# Substitutions in a nanobody directed at a Patescibacteria toxin

The target is a toxin from the Patescibacteria group.

Target sequence: MDVQIDIKKVTIEFNEEKNLLLRETRGIGFEEAIKAINNGNILDDRQHKNIKKYPKQRIIVVKIKNYVYAIPYIFNQKKRSIFLKTVYPSRVFTKKYLK

Starting nanobody sequence: QVQLVESGGGLVQPGGSLRLSCAASGFTFSSSPFRWMGWFRQAPGQGLEAVAAILGLLDRTYYADSVKGRFTISRDNSKNTLYLQMNSLRAEDTAVYYCAAFRGRIGTDNVRIDYWGQGTLVTVSS

The two are predicted to dock like this:
Amino acid sequence: MDVQIDIKKVTIEFNEEKNLLLRETRGIGFEEAIKAINNGNILDDRQHKNIKKYPKQRIIVVKIKNYVYAIPYIFNQKKRSIFLKTVYPSRVFTKKYLK
Amino acid sequence: QVQLVESGGGLVQPGGSLRLSCAASGFTFSSSPFRWMGWFRQAPGQGLEAVAAILGLLDRTYYADSVKGRFTISRDNSKNTLYLQMNSLRAEDTAVYYCAAFRGRIGTDNVRIDYWGQGTLVTVSS
């Protein structure tokens, strides 16, 4: 029996047109990113490098198969929602997180 | 200034129960939805072991195989407090238990602890 305190779920959102573009151009979209998150393949949650241009964005770093992807996102704490901006493979993060 | 303060440790007989609490200040659990909050333990002369954790605001939990079915992790976001209910305690559960906020893949060497508390001692003995 799971007796955990029931914590309201966070809604994960993304732009459907962006998702289609990602799947057509990269063969991977937000569904794969969400699956990696749900499976616990999260390697890091960090602030965006360019905090002046993207002060509200953070980056989830995930492993998908044998490669590392970055997922810029915005978290609305009041609405408890996470908006995924994009997903891209990163050679730098692959070297950093998959040694 | 971030603080994690554990409480609820003590001496208990085998088969007994304890509930550990971890009060956080200086940050909110909900400020980073993909950071783990959880418990590590260290027995005398042994390394640090991940015991149980909750991933940010998601319904994702982790339990070490040695504690599955006996321990339950939970949290109360309104009180910014993490809990560990420990049932059916055994002598091997004797350790200092640390509350921690961390990132990475739990259960692997790829874990980075951002904050942790001073620890609370749990002794399981007759």
């Amino acid at each position: 029996m799971d007796v955990q305190i029931d914590i309201k779920k966070v809604t994960i959102e993304f732009n459907e047109e962006k998702n289609l573009l990602l799947r057509e151009t990269r063969g991977i979209g937000f569904e794969e990113a969400i699956k990696a998150i749900n499976n616990g393949n999260i390697l890091d949650d960090r602030q965006h490098k360019n905090i002046k241009k993207y002060p509200k964005q953070r980056i989830i770093v995930v492993k998908i198969k044998n490669y590392v992807y970055a997922i810029p996102y915005i978290f609305n704490q009041k609405k408890r929602s996470i908006f995924l901006k994009t997903v891209y493979p990163s050679r730098v993060f692959t070297k950093k997180y998959l040694k | 200034q971030v603080q994690l303060v554990e409480s609820g440790g003590g001496l208990v007989q085998p088969g007994g129960s304890l509930r550990l609490s971890c009060a956080a200040s200086g940050f909110t659990f909900s400020s980073s939805p993909f950071r783990w909050m959880g418990w590590f333990r260290q027995a005398p002369g042994q390394g640090l072991e991940a015991v149980a954790a909750i991933l940010g605001l998601l319904d994702r939990t982790y339990y070490a195989d040695s504690v599955k079915g006996r321990f339950t992790i939970s949290r109360d976001n309104s009180k910014n407090t993490l809990y560990l209910q420990m049932n059916s305690l055994r002598a091997e559960d004797t350790a200092v238990y640390y509350c921690a906020a961390f990132r990475g893949r739990i259960g692997t060497d790829n874990v980075r602890i951002d904050y942790w508390g001073q620890g609370t001692l749990v002794t399981v003995s007759s």

All structures and binding effects described here are computed predictions, not laboratory measurements.

## CDR3 and CDR1 along the target's strands

The first mutant carries G104V in the nanobody's CDR3, where the glycine only grazes target I42 and L43. The substitution is predicted to weaken binding, so the starting design remains the running best. The mutant cannot be placed reliably on the target. One possibility is that the loop passes too close to the target to leave room for a branched side chain.

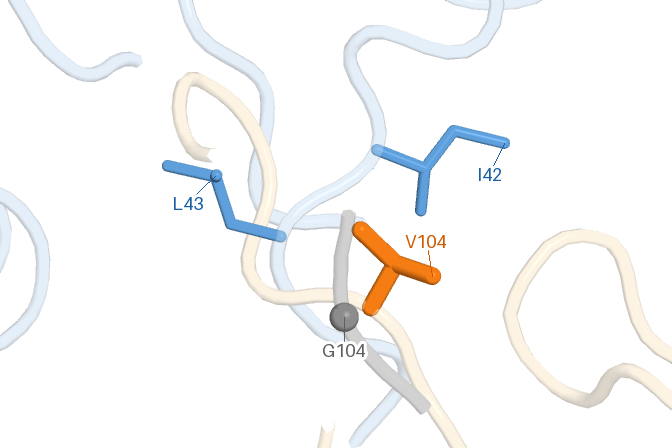
G104V, overlaid on the earlier design's pose, with the old residue in gray, the new side chain in orange and target I42 and L43 in blue. Throughout, dashed lines are the polar contacts of just the one model drawn; the text goes by what most predictions agree on, which may be fewer bonds.

S32T alters a CDR1 serine that hydrogen-bonds to target D45. Predicted binding is essentially unchanged, and the substitution is not kept. Threonine makes only slight contact with target D45 and R58, which suggests that the serine's hydrogen bond contributes little.

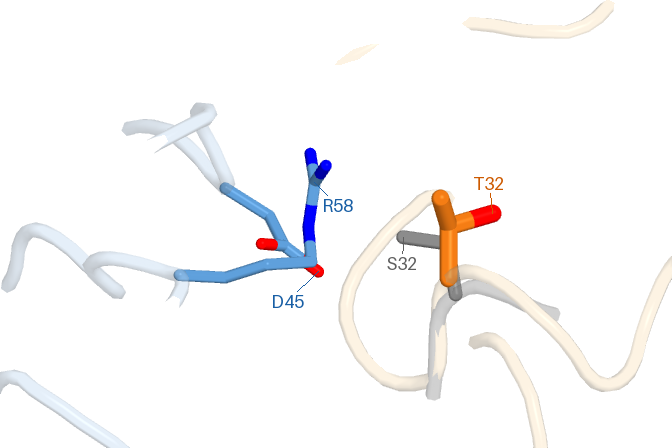
S32T beside target D45 and R58.

P33N replaces the adjacent proline, which rests against target Y73, F75 and I82. This is predicted to be harmful, and proline stays. No dependable binding arrangement emerges. A polar amide probably suits this largely hydrophobic patch less well than the proline ring, which may also stiffen the loop.

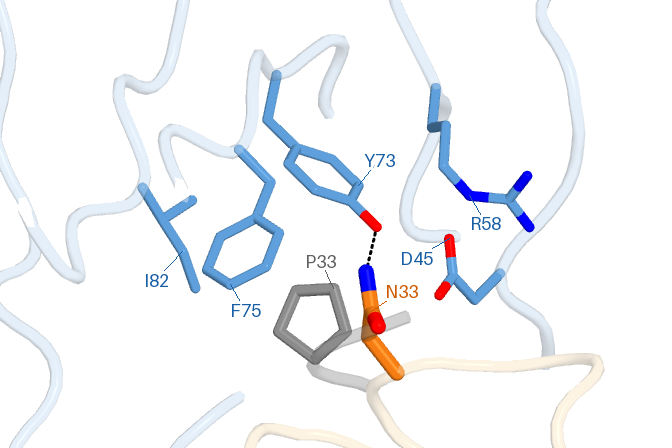
P33N with target D45, R58, Y73, F75 and I82.

In CDR3, R105L removes an arginine that lies against target L43, with its positive charge near that of target K63. The substitution is predicted to strengthen binding greatly, and this mutant becomes the running best. Leucine packs against target N41 and L43, although binder R112 loses its salt bridge to target D44. The gain probably comes from relieving charge repulsion while keeping a nonpolar contact with the strand.

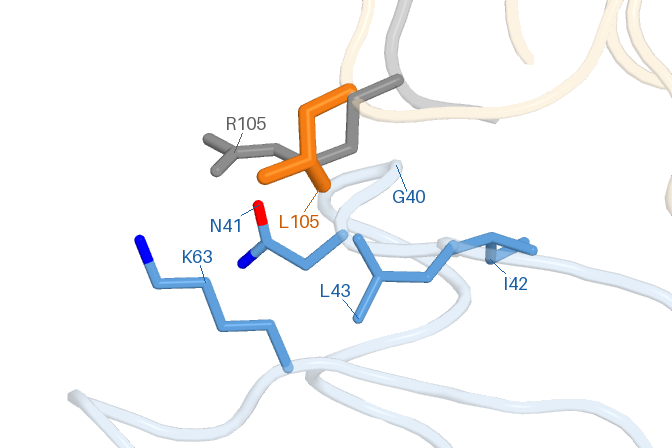
R105L with target G40, N41, I42, L43 and K63.

L105F exchanges that leucine, in contact with target N41 and L43, for an aromatic residue. Binding is predicted to weaken sharply, and leucine is retained. The mutant has no reliable modelled position. Hydrophobicity alone is apparently insufficient here, perhaps because a larger, rigid ring does not fit.

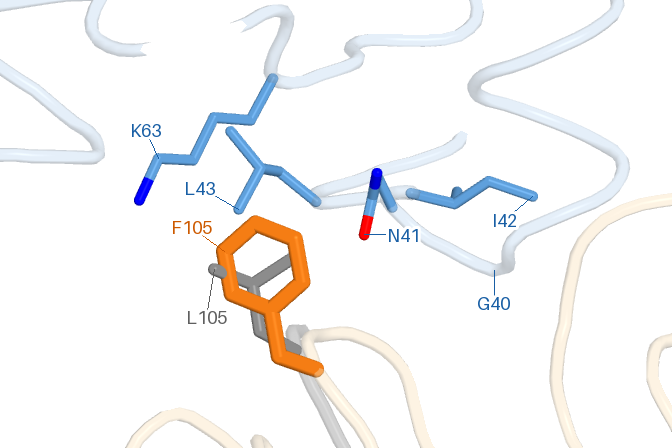
L105F near target N41, L43 and K63.

S32T is now made on the R105L background, in which the serine has no consistent target contact. It is predicted to be harmless but no real help, and is set aside. Threonine again brushes target D45 and R58, while binder R60 gains contact with target N39. The added methyl group seems to find little to engage.

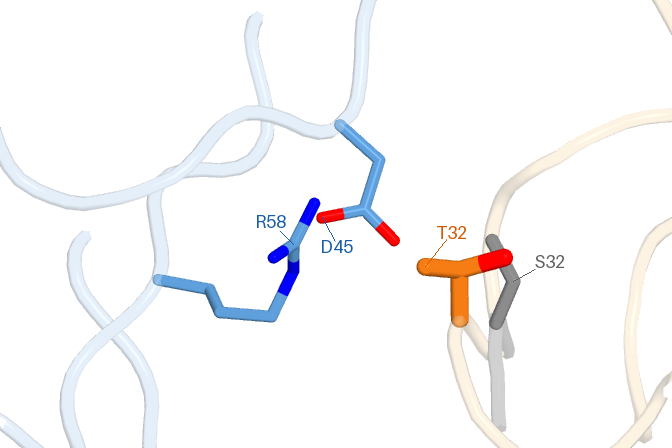
S32T with target D45 and R58.

S30T changes a CDR1 serine that hydrogen-bonds to target Q77. Predicted binding stays about level, so the running best is unchanged. Threonine bonds to target Q77 through both side chain and backbone. Elsewhere, binder S32 regains its bond to target D45, and binder L58 packs against target V10. These extra contacts bring no evident advantage.

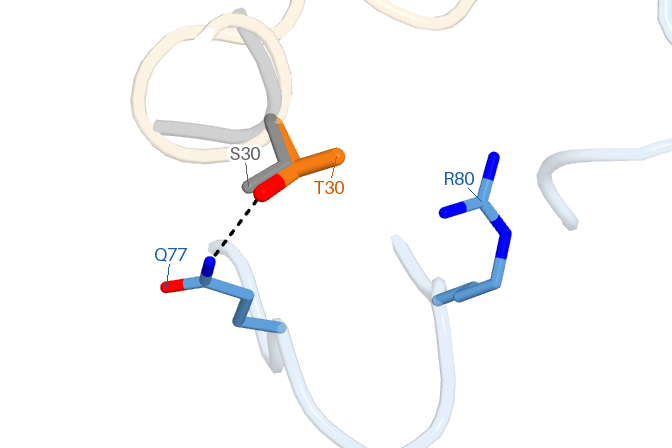
S30T beside target Q77 and R80.

## The hydrophobic surface around target I42

L55D puts an aspartate in place of a CDR2 leucine that leans on target I42. The change is predicted to be very harmful and is discarded. The complex can no longer be modelled with confidence. A carboxylate against isoleucine would probably lose water without gaining a polar partner.

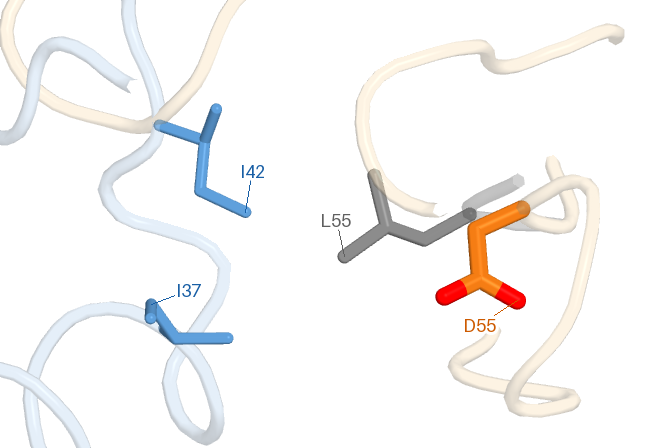
L55D, overlaid on the earlier design's pose, with target I37 and I42.

F34Y adds a hydroxyl to the CDR1 phenylalanine that sits among target I37, I42, D45, I60, Y73 and I82. It is predicted to weaken binding severely, and phenylalanine stays. No trustworthy placement is found. The ring appears to occupy a snug, mostly nonpolar pocket, where a hydroxyl may lack either room or a hydrogen-bond partner.

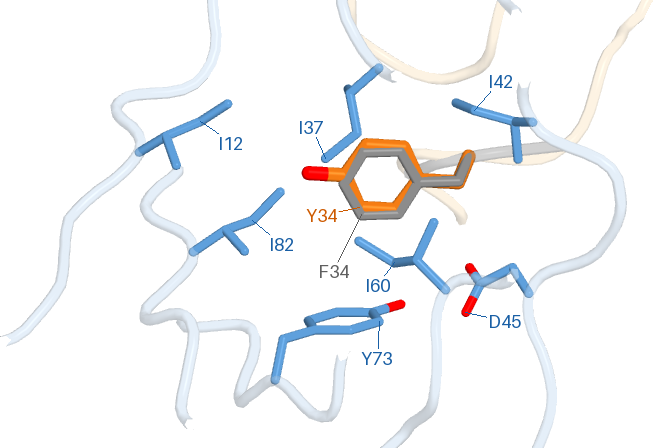
F34Y among target I12, I37, I42, D45, I60, Y73 and I82.

The next mutant is S32D+F34L+N110Y. In the running best, binder S32 has no stable partner, F34 occupies the pocket just described, and N110 in CDR3 hydrogen-bonds to the backbone of target Y97. The combination is predicted to be strongly harmful, and none of it is kept. Its contacts cannot be assigned reliably. Leucine may underfill the pocket, aspartate may repel target D45, and tyrosine may forfeit the backbone bond, but these effects cannot be separated.

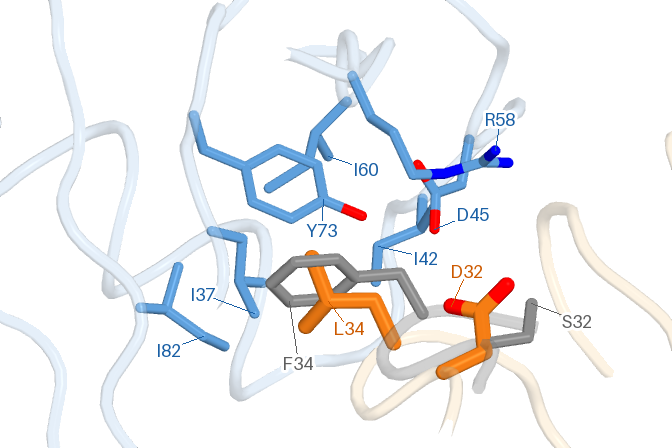
S32D+F34L with surrounding target residues, including I42, D45, R58, I60 and Y73.

## CDR2 at target N38 and the polar flank of CDR1

L58H replaces a CDR2 leucine that lightly touches target V10 and I37. Binding is predicted to weaken, so leucine remains. Histidine packs against and hydrogen-bonds to N38 in a target helix, and binder W36 gains contact with target G40. The new contacts do not explain the loss, though a nonpolar residue may be better suited to the neighborhood of target V10 and I37.

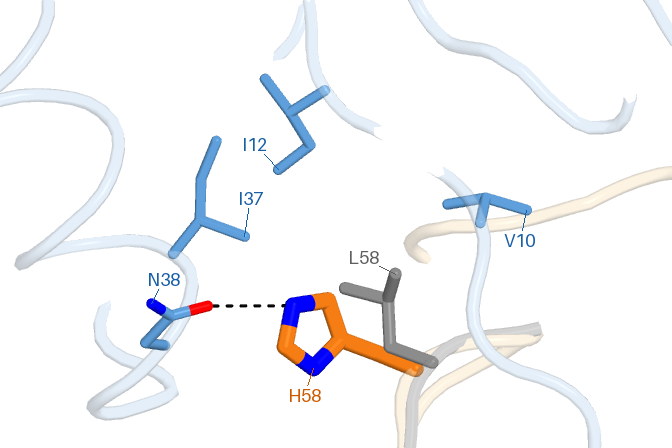
L58H with target V10, I12, I37 and N38.

S31D+S32N+R60L changes two CDR1 serines that lack persistent contacts, together with a CDR2 arginine that hydrogen-bonds to the backbone of target N38. This mutant is predicted to strengthen binding, and all three substitutions join R105L in the running best. Binder D31 skims target F75 and Q77, N32 hydrogen-bonds to target D45, and L60 rests on target N38. Binder L58 and D59 gain packing with target V10 and K8, respectively, while F34 loses contact with target I42. Either the new hydrogen bond or a better seated CDR2 could account for the gain, and no single substitution can be credited.

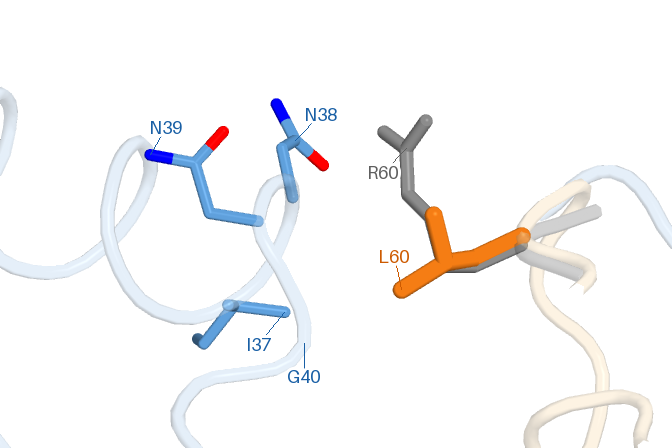
R60L beside target I37, N38, N39 and G40.

S30T is repeated on this background, where the serine still bonds to target Q77. The predicted effect is about neutral, and serine is kept. Threonine bonds to target Q77 through its backbone. Binder F34 recovers contact with target I42 and binder N77 meets target D6, while binder D59 leaves target K8. Position 30 seems to accept either small hydroxyl residue.

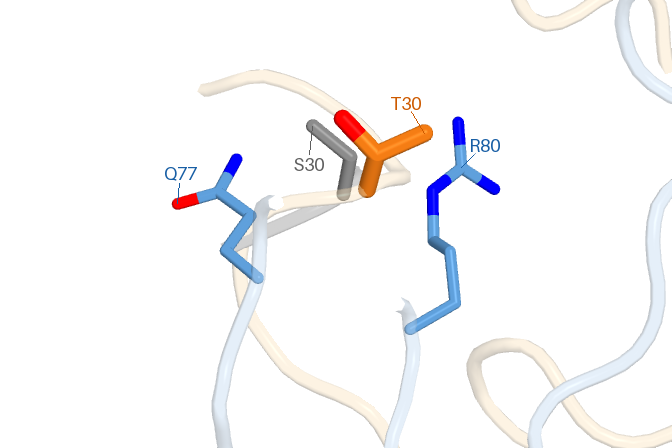
S30T with target Q77 and R80.

N32K introduces a lysine where the binder's asparagine hydrogen-bonds to target D45. The substitution is predicted to be helpful and is carried into the running best. Lysine packs against target D45, although it also approaches the positive charge of target R58. Binder F34 regains contact with target I42 and forms a backbone hydrogen bond to target D45, and binder R103 packs against target D44. Binder S30 loses its bond to target Q77, and P33 its contact with target I82. A long, positive side chain may settle the loops against the target's acidic D44 and D45 well enough to outweigh these costs.

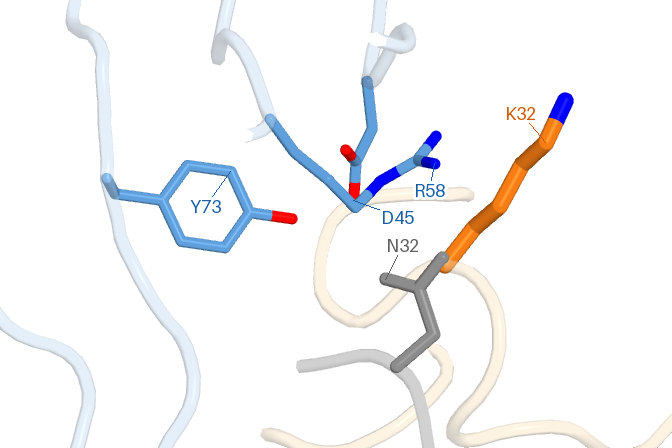
N32K with target D45, R58 and Y73.

## The target segment from N38 to D45

F34N+R103W+I106N alters the binder's pocket phenylalanine, a CDR3 arginine that packs and forms a salt bridge with target D44, and a CDR3 isoleucine with no regular contact. Together they are predicted to weaken binding greatly, and the mutant is dropped. It adopts no well-defined position on the target. Losing the buried ring and the salt bridge are both plausible causes, but their shares are unknown.

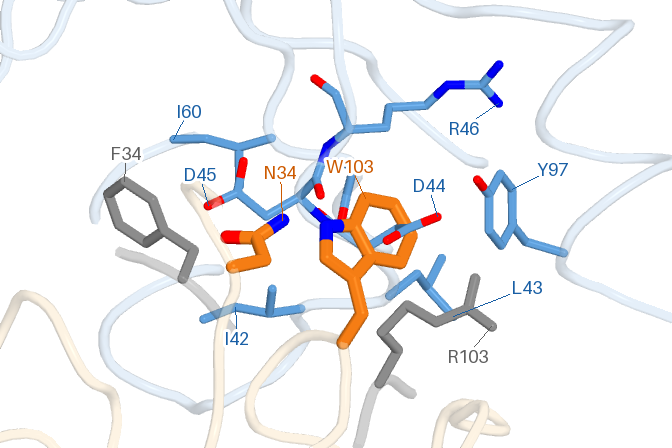
F34N+R103W, overlaid on the earlier design's pose, with target residues including I42, D44, D45, I60 and Y97.

L105R returns arginine to the position where the binder's leucine lies against target N41 and L43. The reversal is predicted to be very harmful, and leucine stays. Arginine hydrogen-bonds to target N41 but again sits near target K63, and the packing with target L43 is gone. Binder K32 and L57 also lose contact with target D45 and V10, respectively. The hydrogen bond apparently cannot offset the repulsion and lost packing.

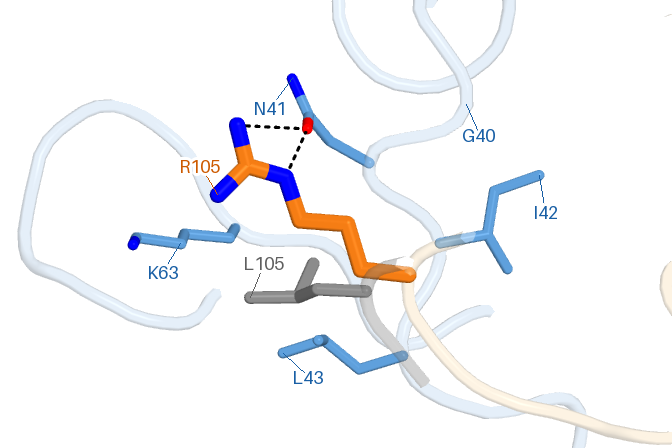
L105R near target N41, L43 and K63.

L60R+F102L+T108S replaces the CDR2 leucine resting on target N38 and two CDR3 residues that have no lasting target contact. Predicted binding weakens markedly, leaving the running best in place. Arginine packs along target N38, N39 and G40 and bonds to the backbones of N38 and N39, while binder L102 and S108 still lack steady partners. Binder W36 gains a bond to the backbone of target I42, but R103 comes near the like charge of target K96, and K32 loses its packing with target D45. The loss may reflect arginine shifting the nanobody, or an indirect change in CDR3 shape; this mutant does not distinguish them.

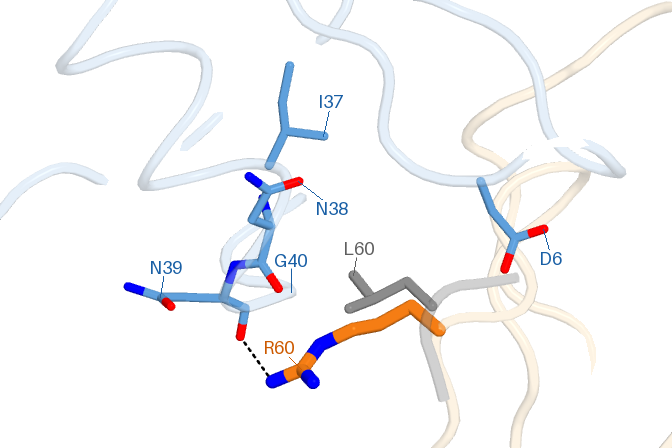
L60R with target D6, I37, N38, N39 and G40.

L60Y changes only the binder leucine that contacts target N38. It is predicted to weaken binding substantially and is not adopted. Tyrosine spreads over target K8, N38, N39 and G40 and hydrogen-bonds to the backbone of N39. These contacts do not account for the result, although accommodating the ring might disturb the fit elsewhere.

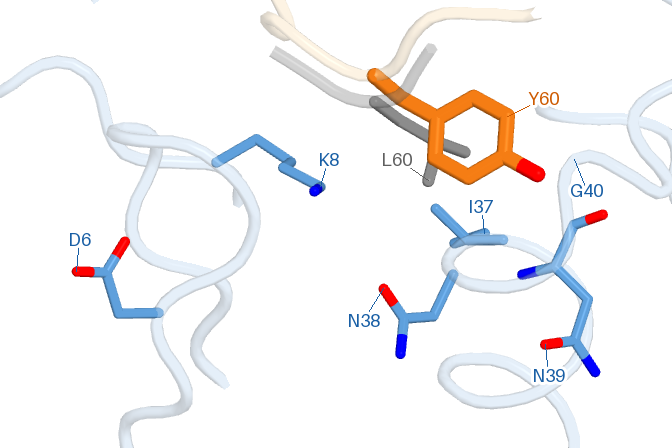
L60Y with target D6, K8, I37, N38, N39 and G40.

## The whole interface

The best design overall is S31D+S32K+R60L+R105L relative to the start. It is predicted to bind far more strongly than the starting nanobody, and its interface is modelled with confidence.

Final nanobody sequence: QVQLVESGGGLVQPGGSLRLSCAASGFTFSDKPFRWMGWFRQAPGQGLEAVAAILGLLDLTYYADSVKGRFTISRDNSKNTLYLQMNSLRAEDTAVYYCAAFRGLIGTDNVRIDYWGQGTLVTVSS

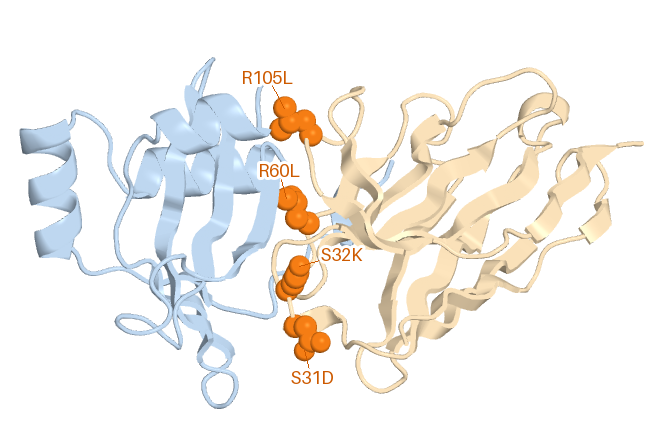
The final complex, with the target in pale blue, the nanobody in pale orange and the side chains that differ from the start as orange spheres.

The predictions favor a binder with a hydrophobic center: phenylalanine at 34 in the pocket lined by target I37, I42, I60, Y73 and I82, proline at 33 against target F75, and leucine at 55 on target I42. In CDR3 they favor glycine at 104, whose backbone hydrogen-bonds to that of target L43, and leucine at 105 against target N41 and L43, the source of the largest predicted gain.

Around this center, positive side chains suit the target's acidic residues, with binder K32 at target D45 and R103 at target D44, although R103 is never changed alone. In CDR2, leucine is favored over histidine at 58, near target V10, and over tyrosine at 60, on target N38. Binder position 30 tolerates serine or threonine, and the contribution of D31 is unresolved.

The predictions argue against polar or charged groups at binder positions 33, 34 and 55, added bulk at 104, the aromatic rings tried at 60 and 105, and a positive charge near target K63. They favor side chains that match the local size and polarity of the target over those that merely add contacts.